Q: What is the target, and where does the binder sit?

A: It is a glutathione transferase from Turnera subulata, possibly just one domain. A 64-residue minibinder lays two helices against a site made of helices and loops. All structures and effects here come from computation, with none measured by experiment.

Q: Here are the starting sequences.

Target: MAAMKLYGHALSTCTQRALACFYEKELDVEFAPVDLSTGEQKKEPVISINPFGKVPCFEHGDIKMFGKISVLLAESRAITGYIAKEYPDKGAQLVYTSGKDLQTYLIWLEIEAHHFVSCSQPLVWELFYKPLLGLPQDPAAIEELEAKVDKVLDVYEKRLAESKYLAGDSFTLVDLHHLPNISALMRTPGKKLLDARPHVSKWAADITSRPAWAKVLALQDKK

Binder: SEIIKFIKRFRKRFKKPQKKVEKEMKKTKKKPGGKDSEDDRKVIKRLKKELQKLEQKIKKMLFS

Folding the sequences together gives this model.
Amino acid sequence: MAAMKLYGHALSTCTQRALACFYEKELDVEFAPVDLSTGEQKKEPVISINPFGKVPCFEHGDIKMFGKISVLLAESRAITGYIAKEYPDKGAQLVYTSGKDLQTYLIWLEIEAHHFVSCSQPLVWELFYKPLLGLPQDPAAIEELEAKVDKVLDVYEKRLAESKYLAGDSFTLVDLHHLPNISALMRTPGKKLLDARPHVSKWAADITSRPAWAKVLALQDKK
Amino acid sequence: SEIIKFIKRFRKRFKKPQKKVEKEMKKTKKKPGGKDSEDDRKVIKRLKKELQKLEQKIKKMLFS
């Protein structure tokens, strides 16, 4: 197989999505930690892959006769989509490819990226990251963001009453892309937002219990 | 470890400005009648702005 290398940081939510995907596909990937505290993301090789100087960045080397062709990807959801498509026969499937299932899958990818992340990520900053970094939380911001997340999760509760996973009967990239923020919320008082909704609660427990996600979290426990 | 380095470095970066803000706020509480001077308010505002800039840096690193 062509060499696969992911540049990232274990606390980065975007890196976590990419890692979860590699582990769900049972792929060997070289994880190259980037020291975000010293600005390594603004230097080579990261800046050549992503001119915005952000992680994760992905290289997938391929060698043709007398030459080298590499796939250079940025943006976590582009990386996960590429990997799931490139390795359809490895590990978990993660995608739907045709018909109504594909249309539902595509819709829910957009819902996660635009409606869930926009409120859940700022809430995770307040509830999970600020305490980790010794920063004071903002109670007014938390109250406002919890209300926004509540509205999104009401939509999810209705959907998950009719479907085992957000896109259908199988775990897909739709569910996988939620893992960083759902998992973080579950480790904070924000878990109450999930617990208030039995189908969301069951779904959150299901997706966070996957072995691939445990491997992602294990990177955070290293000393 | 990259995680331990990250946490230690950013906790250290925040510790100093946070202590300066706390010190300046204690000075304003000790003044008779609870009144702040214009200089005291300017110092506190500047220090809080520096904290906000550092927070935005960290957010960009974690979420992008």

What do I3A and K59Q do in the opening round?

A: Predicted binding is improved, and this becomes the working design. Ala3, in the binder's first helix, keeps isoleucine's contacts with target Leu11 and Gln220. Gln59, in the second, rests on target Trp125 as lysine did. Binder Ile7 now reaches target Leu11 too, perhaps given room by the smaller alanine, but neither mutation can be credited alone.

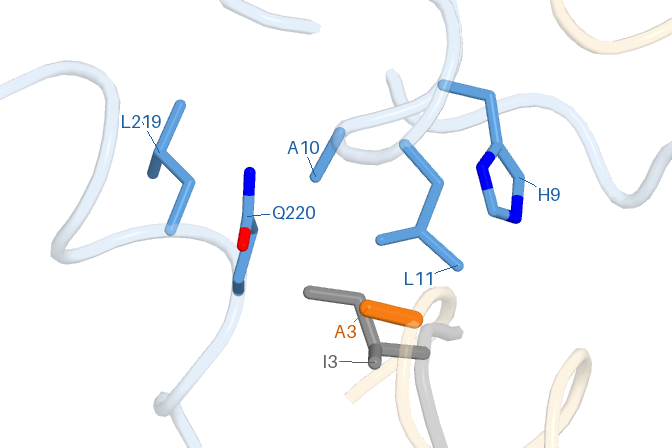
I3A near target Leu11 and Gln220, with the old side chain gray, the new one orange and target residues blue. Each close-up shows one of several predicted models, with close polar atoms joined by dashes; the text follows the consensus of the predictions, so the two can differ.

Q: What about F10R with R11F?

A: The pair ranks far lower. Phe10 lay against target Ser37, while Arg11 hydrogen-bonded to the backbone of target Pro131 and Leu132 and touched Leu133. Neither replacement holds a steady contact. Phenylalanine's side chain cannot donate those bonds, which may explain part of the loss.

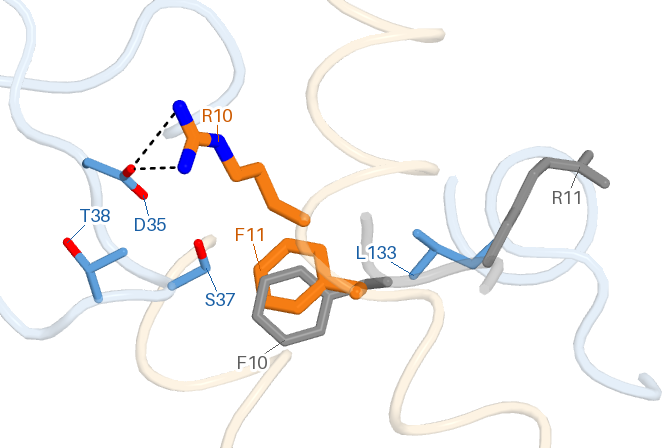
F10R and R11F near target Ser37 and Leu133, with the old binder overlaid on the new pose.

Q: And I4V with F14H?

A: This is computed to be unfavorable. Ile4 only grazed target Gln220, and valine has no steady partner. His14 still meets target Leu135, but a polar ring may suit leucine less well than phenylalanine does. Binder Gln18 also loses its hydrogen bond to the backbone of target Gly134.

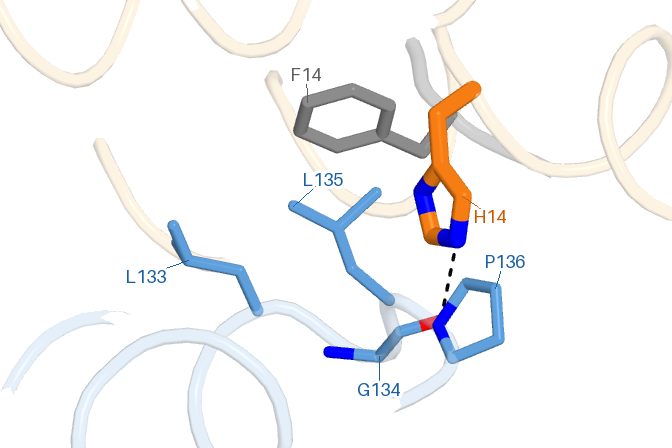
F14H beside target Gly134 and Leu135.

Q: How do R13K and L62Y fare?

A: Predicted binding is greatly reduced. Lys13 loses arginine's faint contact with target Ser37. Leu62 nestled against target Leu11 and Tyr129, its backbone hydrogen-bonded to Thr13. Tyrosine gives all that up for target His9, Leu36 and Ser37, suggesting it is too large for leucine's place.

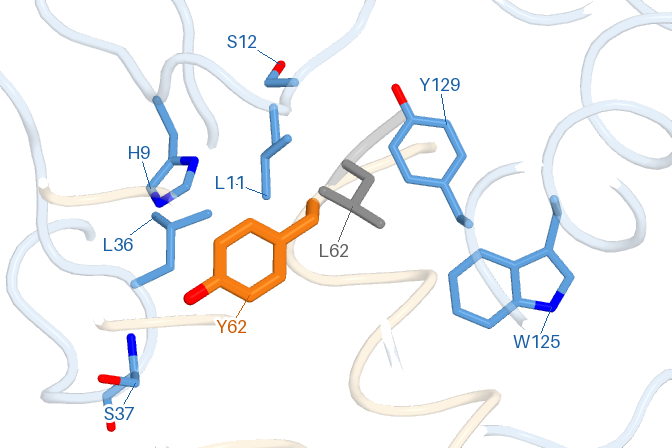
L62Y among target His9, Leu11, Leu36, Ser37 and Tyr129.

Q: What comes of Q18W and K60N?

A: The design ranks lower. Trp18 trades the hydrogen bond to target Gly134 for packing against Leu135 and Pro136, and binder Arg11 loses its bond to target Pro131. The added nonpolar contact may not repay those losses. Position 60 has no steady target contact either way.

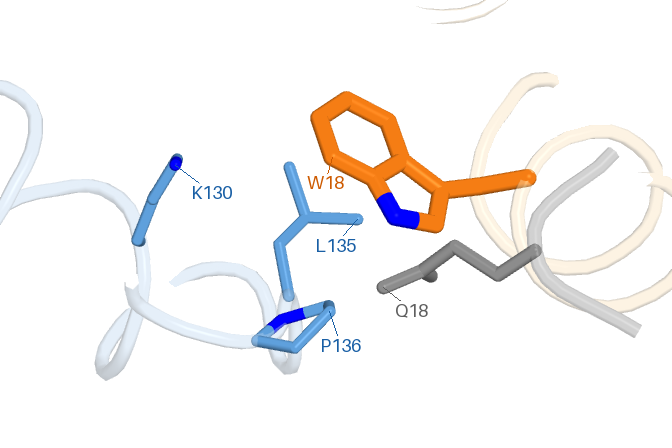
Q18W by target Leu135 and Pro136, with the old binder overlaid on the new pose.

Q: Next, R13S and Q59L?

A: Together they are computed to be unfavorable. Ser13 drops the light touch on target Ser37, while Leu59 stays on target Trp125, and binder Phe63 gains target Val124. These contacts do not explain the result.

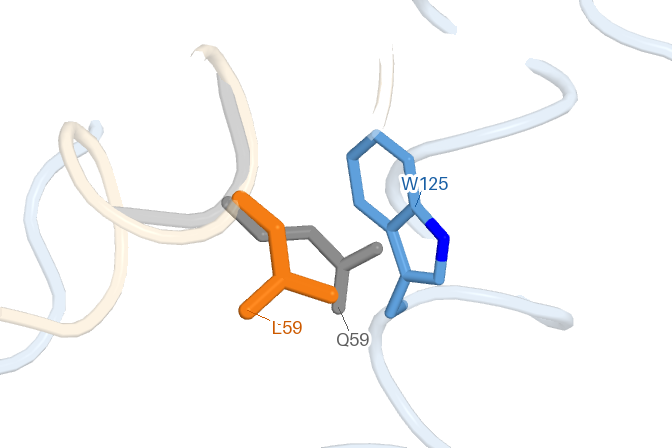
Q59L against target Trp125.

Q: What happens with R11M and Q18T?

A: They rank far lower, and no reliable pose emerges. Arg11 and Gln18 bonded to the target backbone at Pro131, Leu132 and Gly134. Methionine's side chain has no hydrogen-bond donor and threonine is short, so the binder plausibly loses its hold on that stretch.

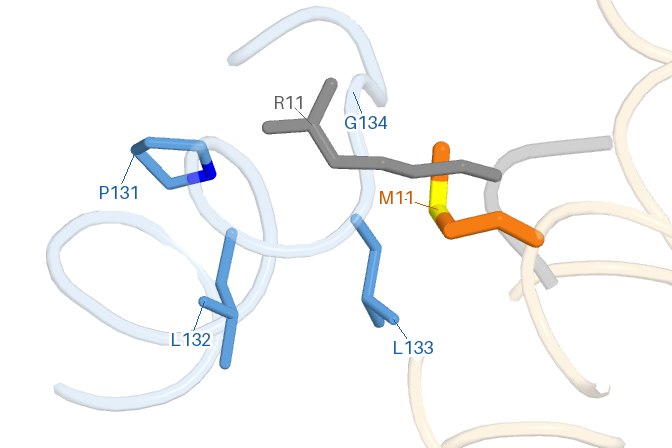
R11M by target Pro131, Leu132, Leu133 and Gly134.

Q: And R9M with E55M?

A: Predicted binding is essentially unchanged, so the working design stays. Met9 keeps arginine's contact with target Ser37, and Met55 keeps glutamate's with target Trp125 and Leu135. Long, flexible chains may suffice here, although a new salt bridge from binder Lys5 to target Asp35 could mask a cost.

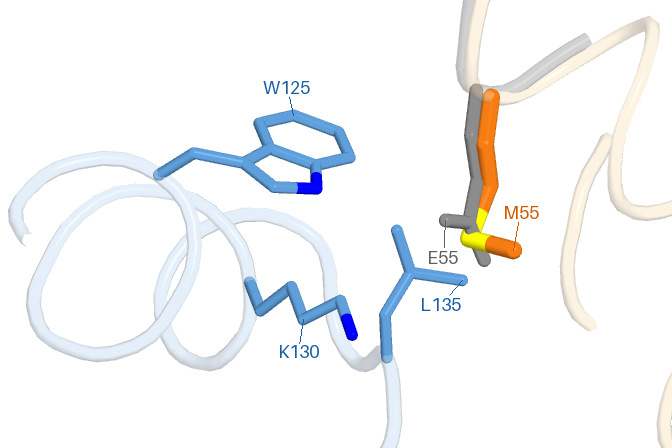
E55M near target Trp125 and Leu135.

Q: What do F6E and Q18K give?

A: Predicted binding is reduced. Phe6 touched target His9, Leu11, Leu36 and Leu133. Glutamate hydrogen-bonds to His9 but leaves the three leucines and brings its negative charge close to target Asp35, a likely penalty. Lys18 preserves the bond to target Gly134 and adds contact with Pro136.

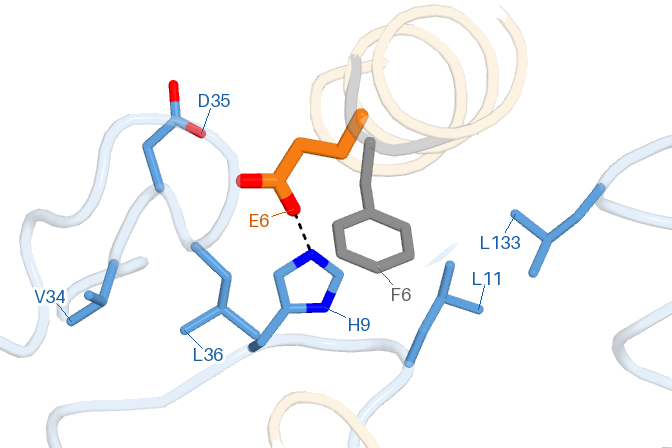
F6E among target His9, Leu11, Asp35, Leu36 and Leu133.

Q: How about M61K and F63I?

A: This combination ranks lower. Lys61 stays against target Leu36 and adds a bond to its backbone. Ile63 retains target Gln121, Trp125 and Tyr129, gaining a hydrogen bond from its own backbone to Gln121, but loses Thr13. A short, branched chain may fill this space poorly, though the lysine could also be responsible.

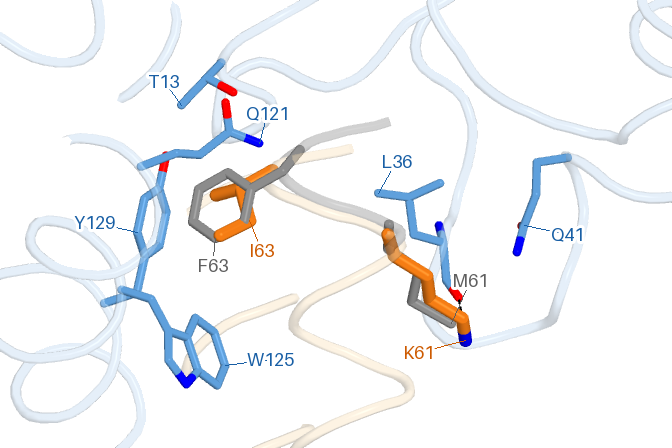
M61K and F63I with target Thr13, Leu36, Gln121, Trp125 and Tyr129.

Q: What is the effect of E55H and Q59N?

A: It is computed to be strongly unfavorable. His55 keeps target Leu135 but loses Trp125, which the shorter Asn59 still touches. Thinner coverage of the tryptophan may contribute, but the contacts hardly account for so large a drop.

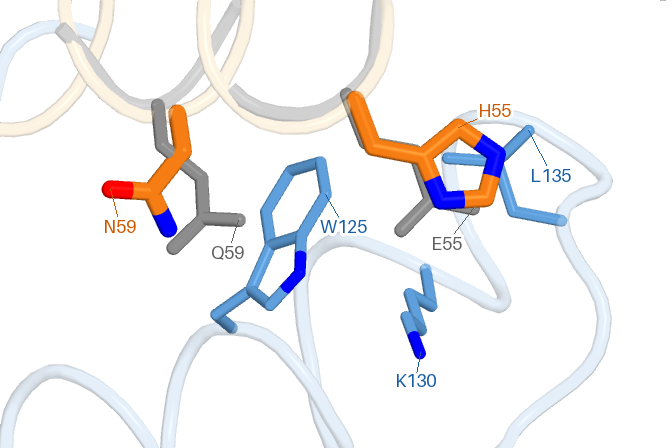
E55H and Q59N near target Trp125 and Leu135.

Q: And S64N alone?

A: It ranks about level and is not kept. The binder's terminal serine brushed target Cys14, Lys54 and Val55, whereas asparagine settles against Lys54. Either small polar residue seems acceptable.

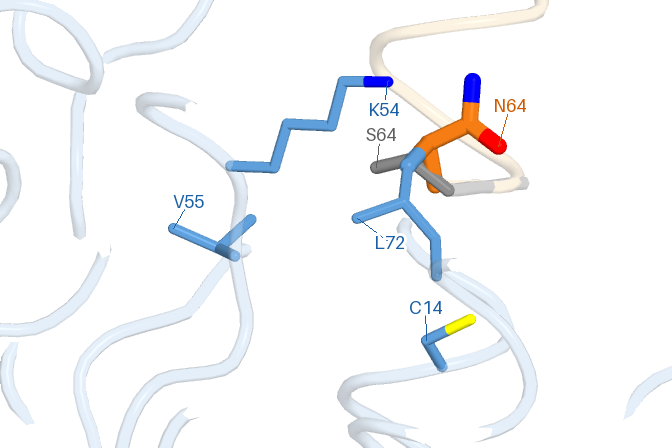
S64N near target Cys14, Lys54 and Val55.

Q: What do F14L and F63M bring?

A: The pair is computed to be favorable and is carried forward. Leu14 maintains nonpolar contact with target Leu135. Met63 keeps phenylalanine's partners, target Thr13, Gln121, Trp125 and Tyr129, while adding Val124 and a bond from its backbone to Gln121. Its flexible chain may fit better than a ring or isoleucine's branch, though the two mutations' shares are unknown. Binder Glu55 loses target Trp125 here too, so that loss need not be costly.

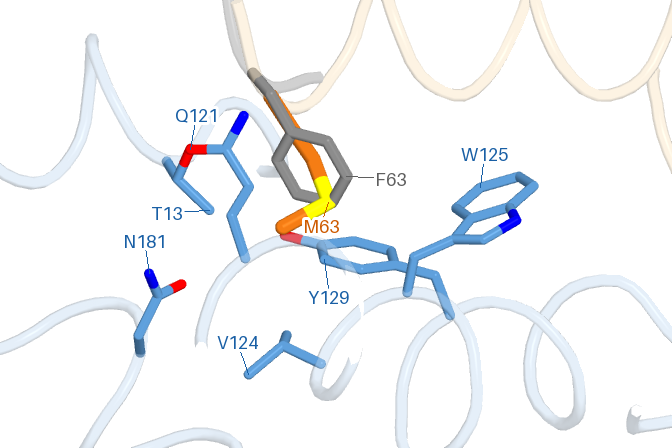
F63M among target Thr13, Gln121, Val124, Trp125 and Tyr129.

Q: What about F6L by itself?

A: Predicted binding is improved, and Leu6 joins the working design. It keeps target His9 and Leu36 and exchanges Leu11 for Ser37. Binder Phe10 gains target Leu36 and Leu133, and binder Glu2 forms a backbone-to-backbone bond with target Lys222. A smaller side chain that remains nonpolar, unlike glutamate, apparently lets the helix settle better.

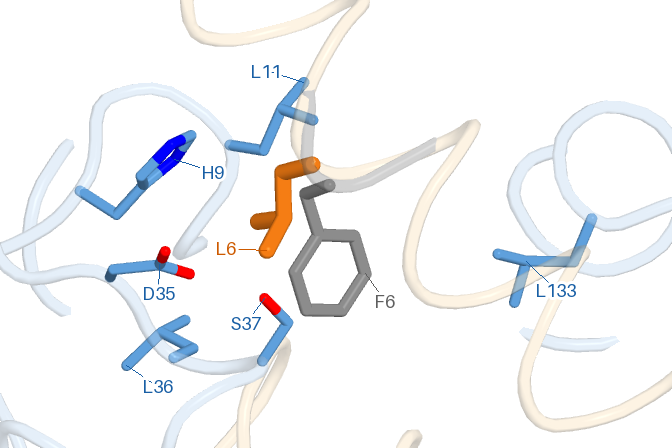
F6L near target His9, Leu11, Leu36 and Ser37.

Q: And L6F with M61L?

A: The design ranks lower. Phe6 regains target Leu11, but binder Phe10 loses target Leu36 and binder Glu2 its bond to target Lys222, largely undoing the previous round. Leu61 only skims target Ser12, Leu36 and Gln41, where methionine sat against Leu36. The restored ring probably contributes, while M61L's own effect is unresolved.

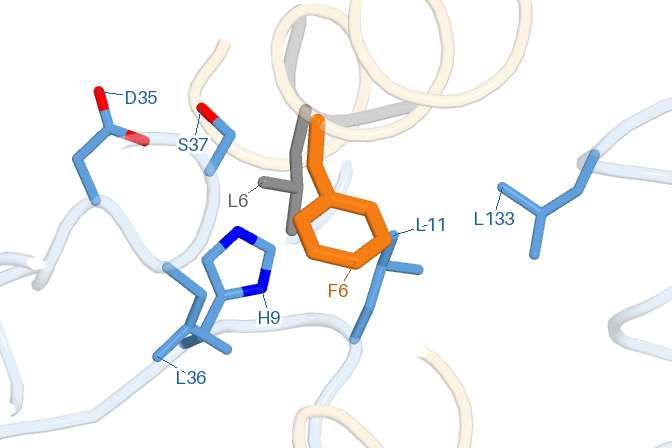
L6F near target His9, Leu11, Leu36 and Ser37.

Q: Which design is best overall?

A: The one carrying I3A, F6L, F14L, K59Q and F63M. It ranks far higher than the start, with a confidently predicted interface.

Its sequence: SEAIKLIKRFRKRLKKPQKKVEKEMKKTKKKPGGKDSEDDRKVIKRLKKELQKLEQKIQKMLMS

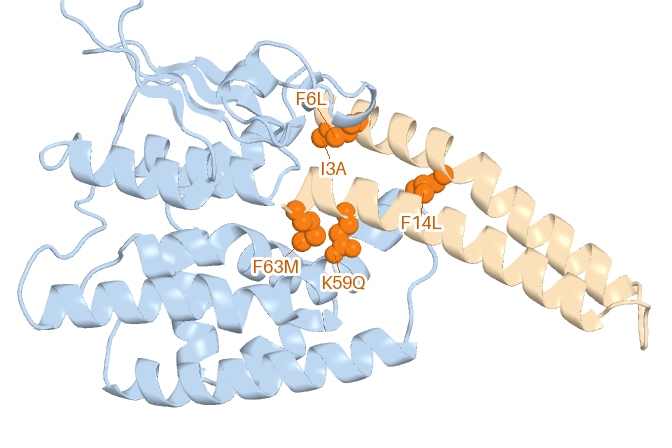
The final complex, with the target pale blue, the binder pale orange and side chains that differ from the start as orange spheres.

Q: What does this target want from a binder?

A: The predictions favor moderately sized nonpolar side chains on the binder's first helix: Leu6 by target His9 and Leu36, and Leu14 on target Leu135, alongside small Ala3 and aromatic Phe10. They also favor long hydrogen-bond donors, Arg11 and Gln18, reaching the target backbone from Pro131 to Gly134.

On the second helix, they favor Met61 on target Leu36, Leu62 against target Leu11 and Tyr129, and flexible Met63 among target Gln121, Val124, Trp125 and Tyr129, with Gln59 also covering Trp125.

They argue against an acid or a large ring at binder position 6, a bulky aromatic at 62, removing the donor at 11, and combining His55 with Asn59. Only the preference for leucine over phenylalanine at 6 is isolated; the others are inferred from paired mutations.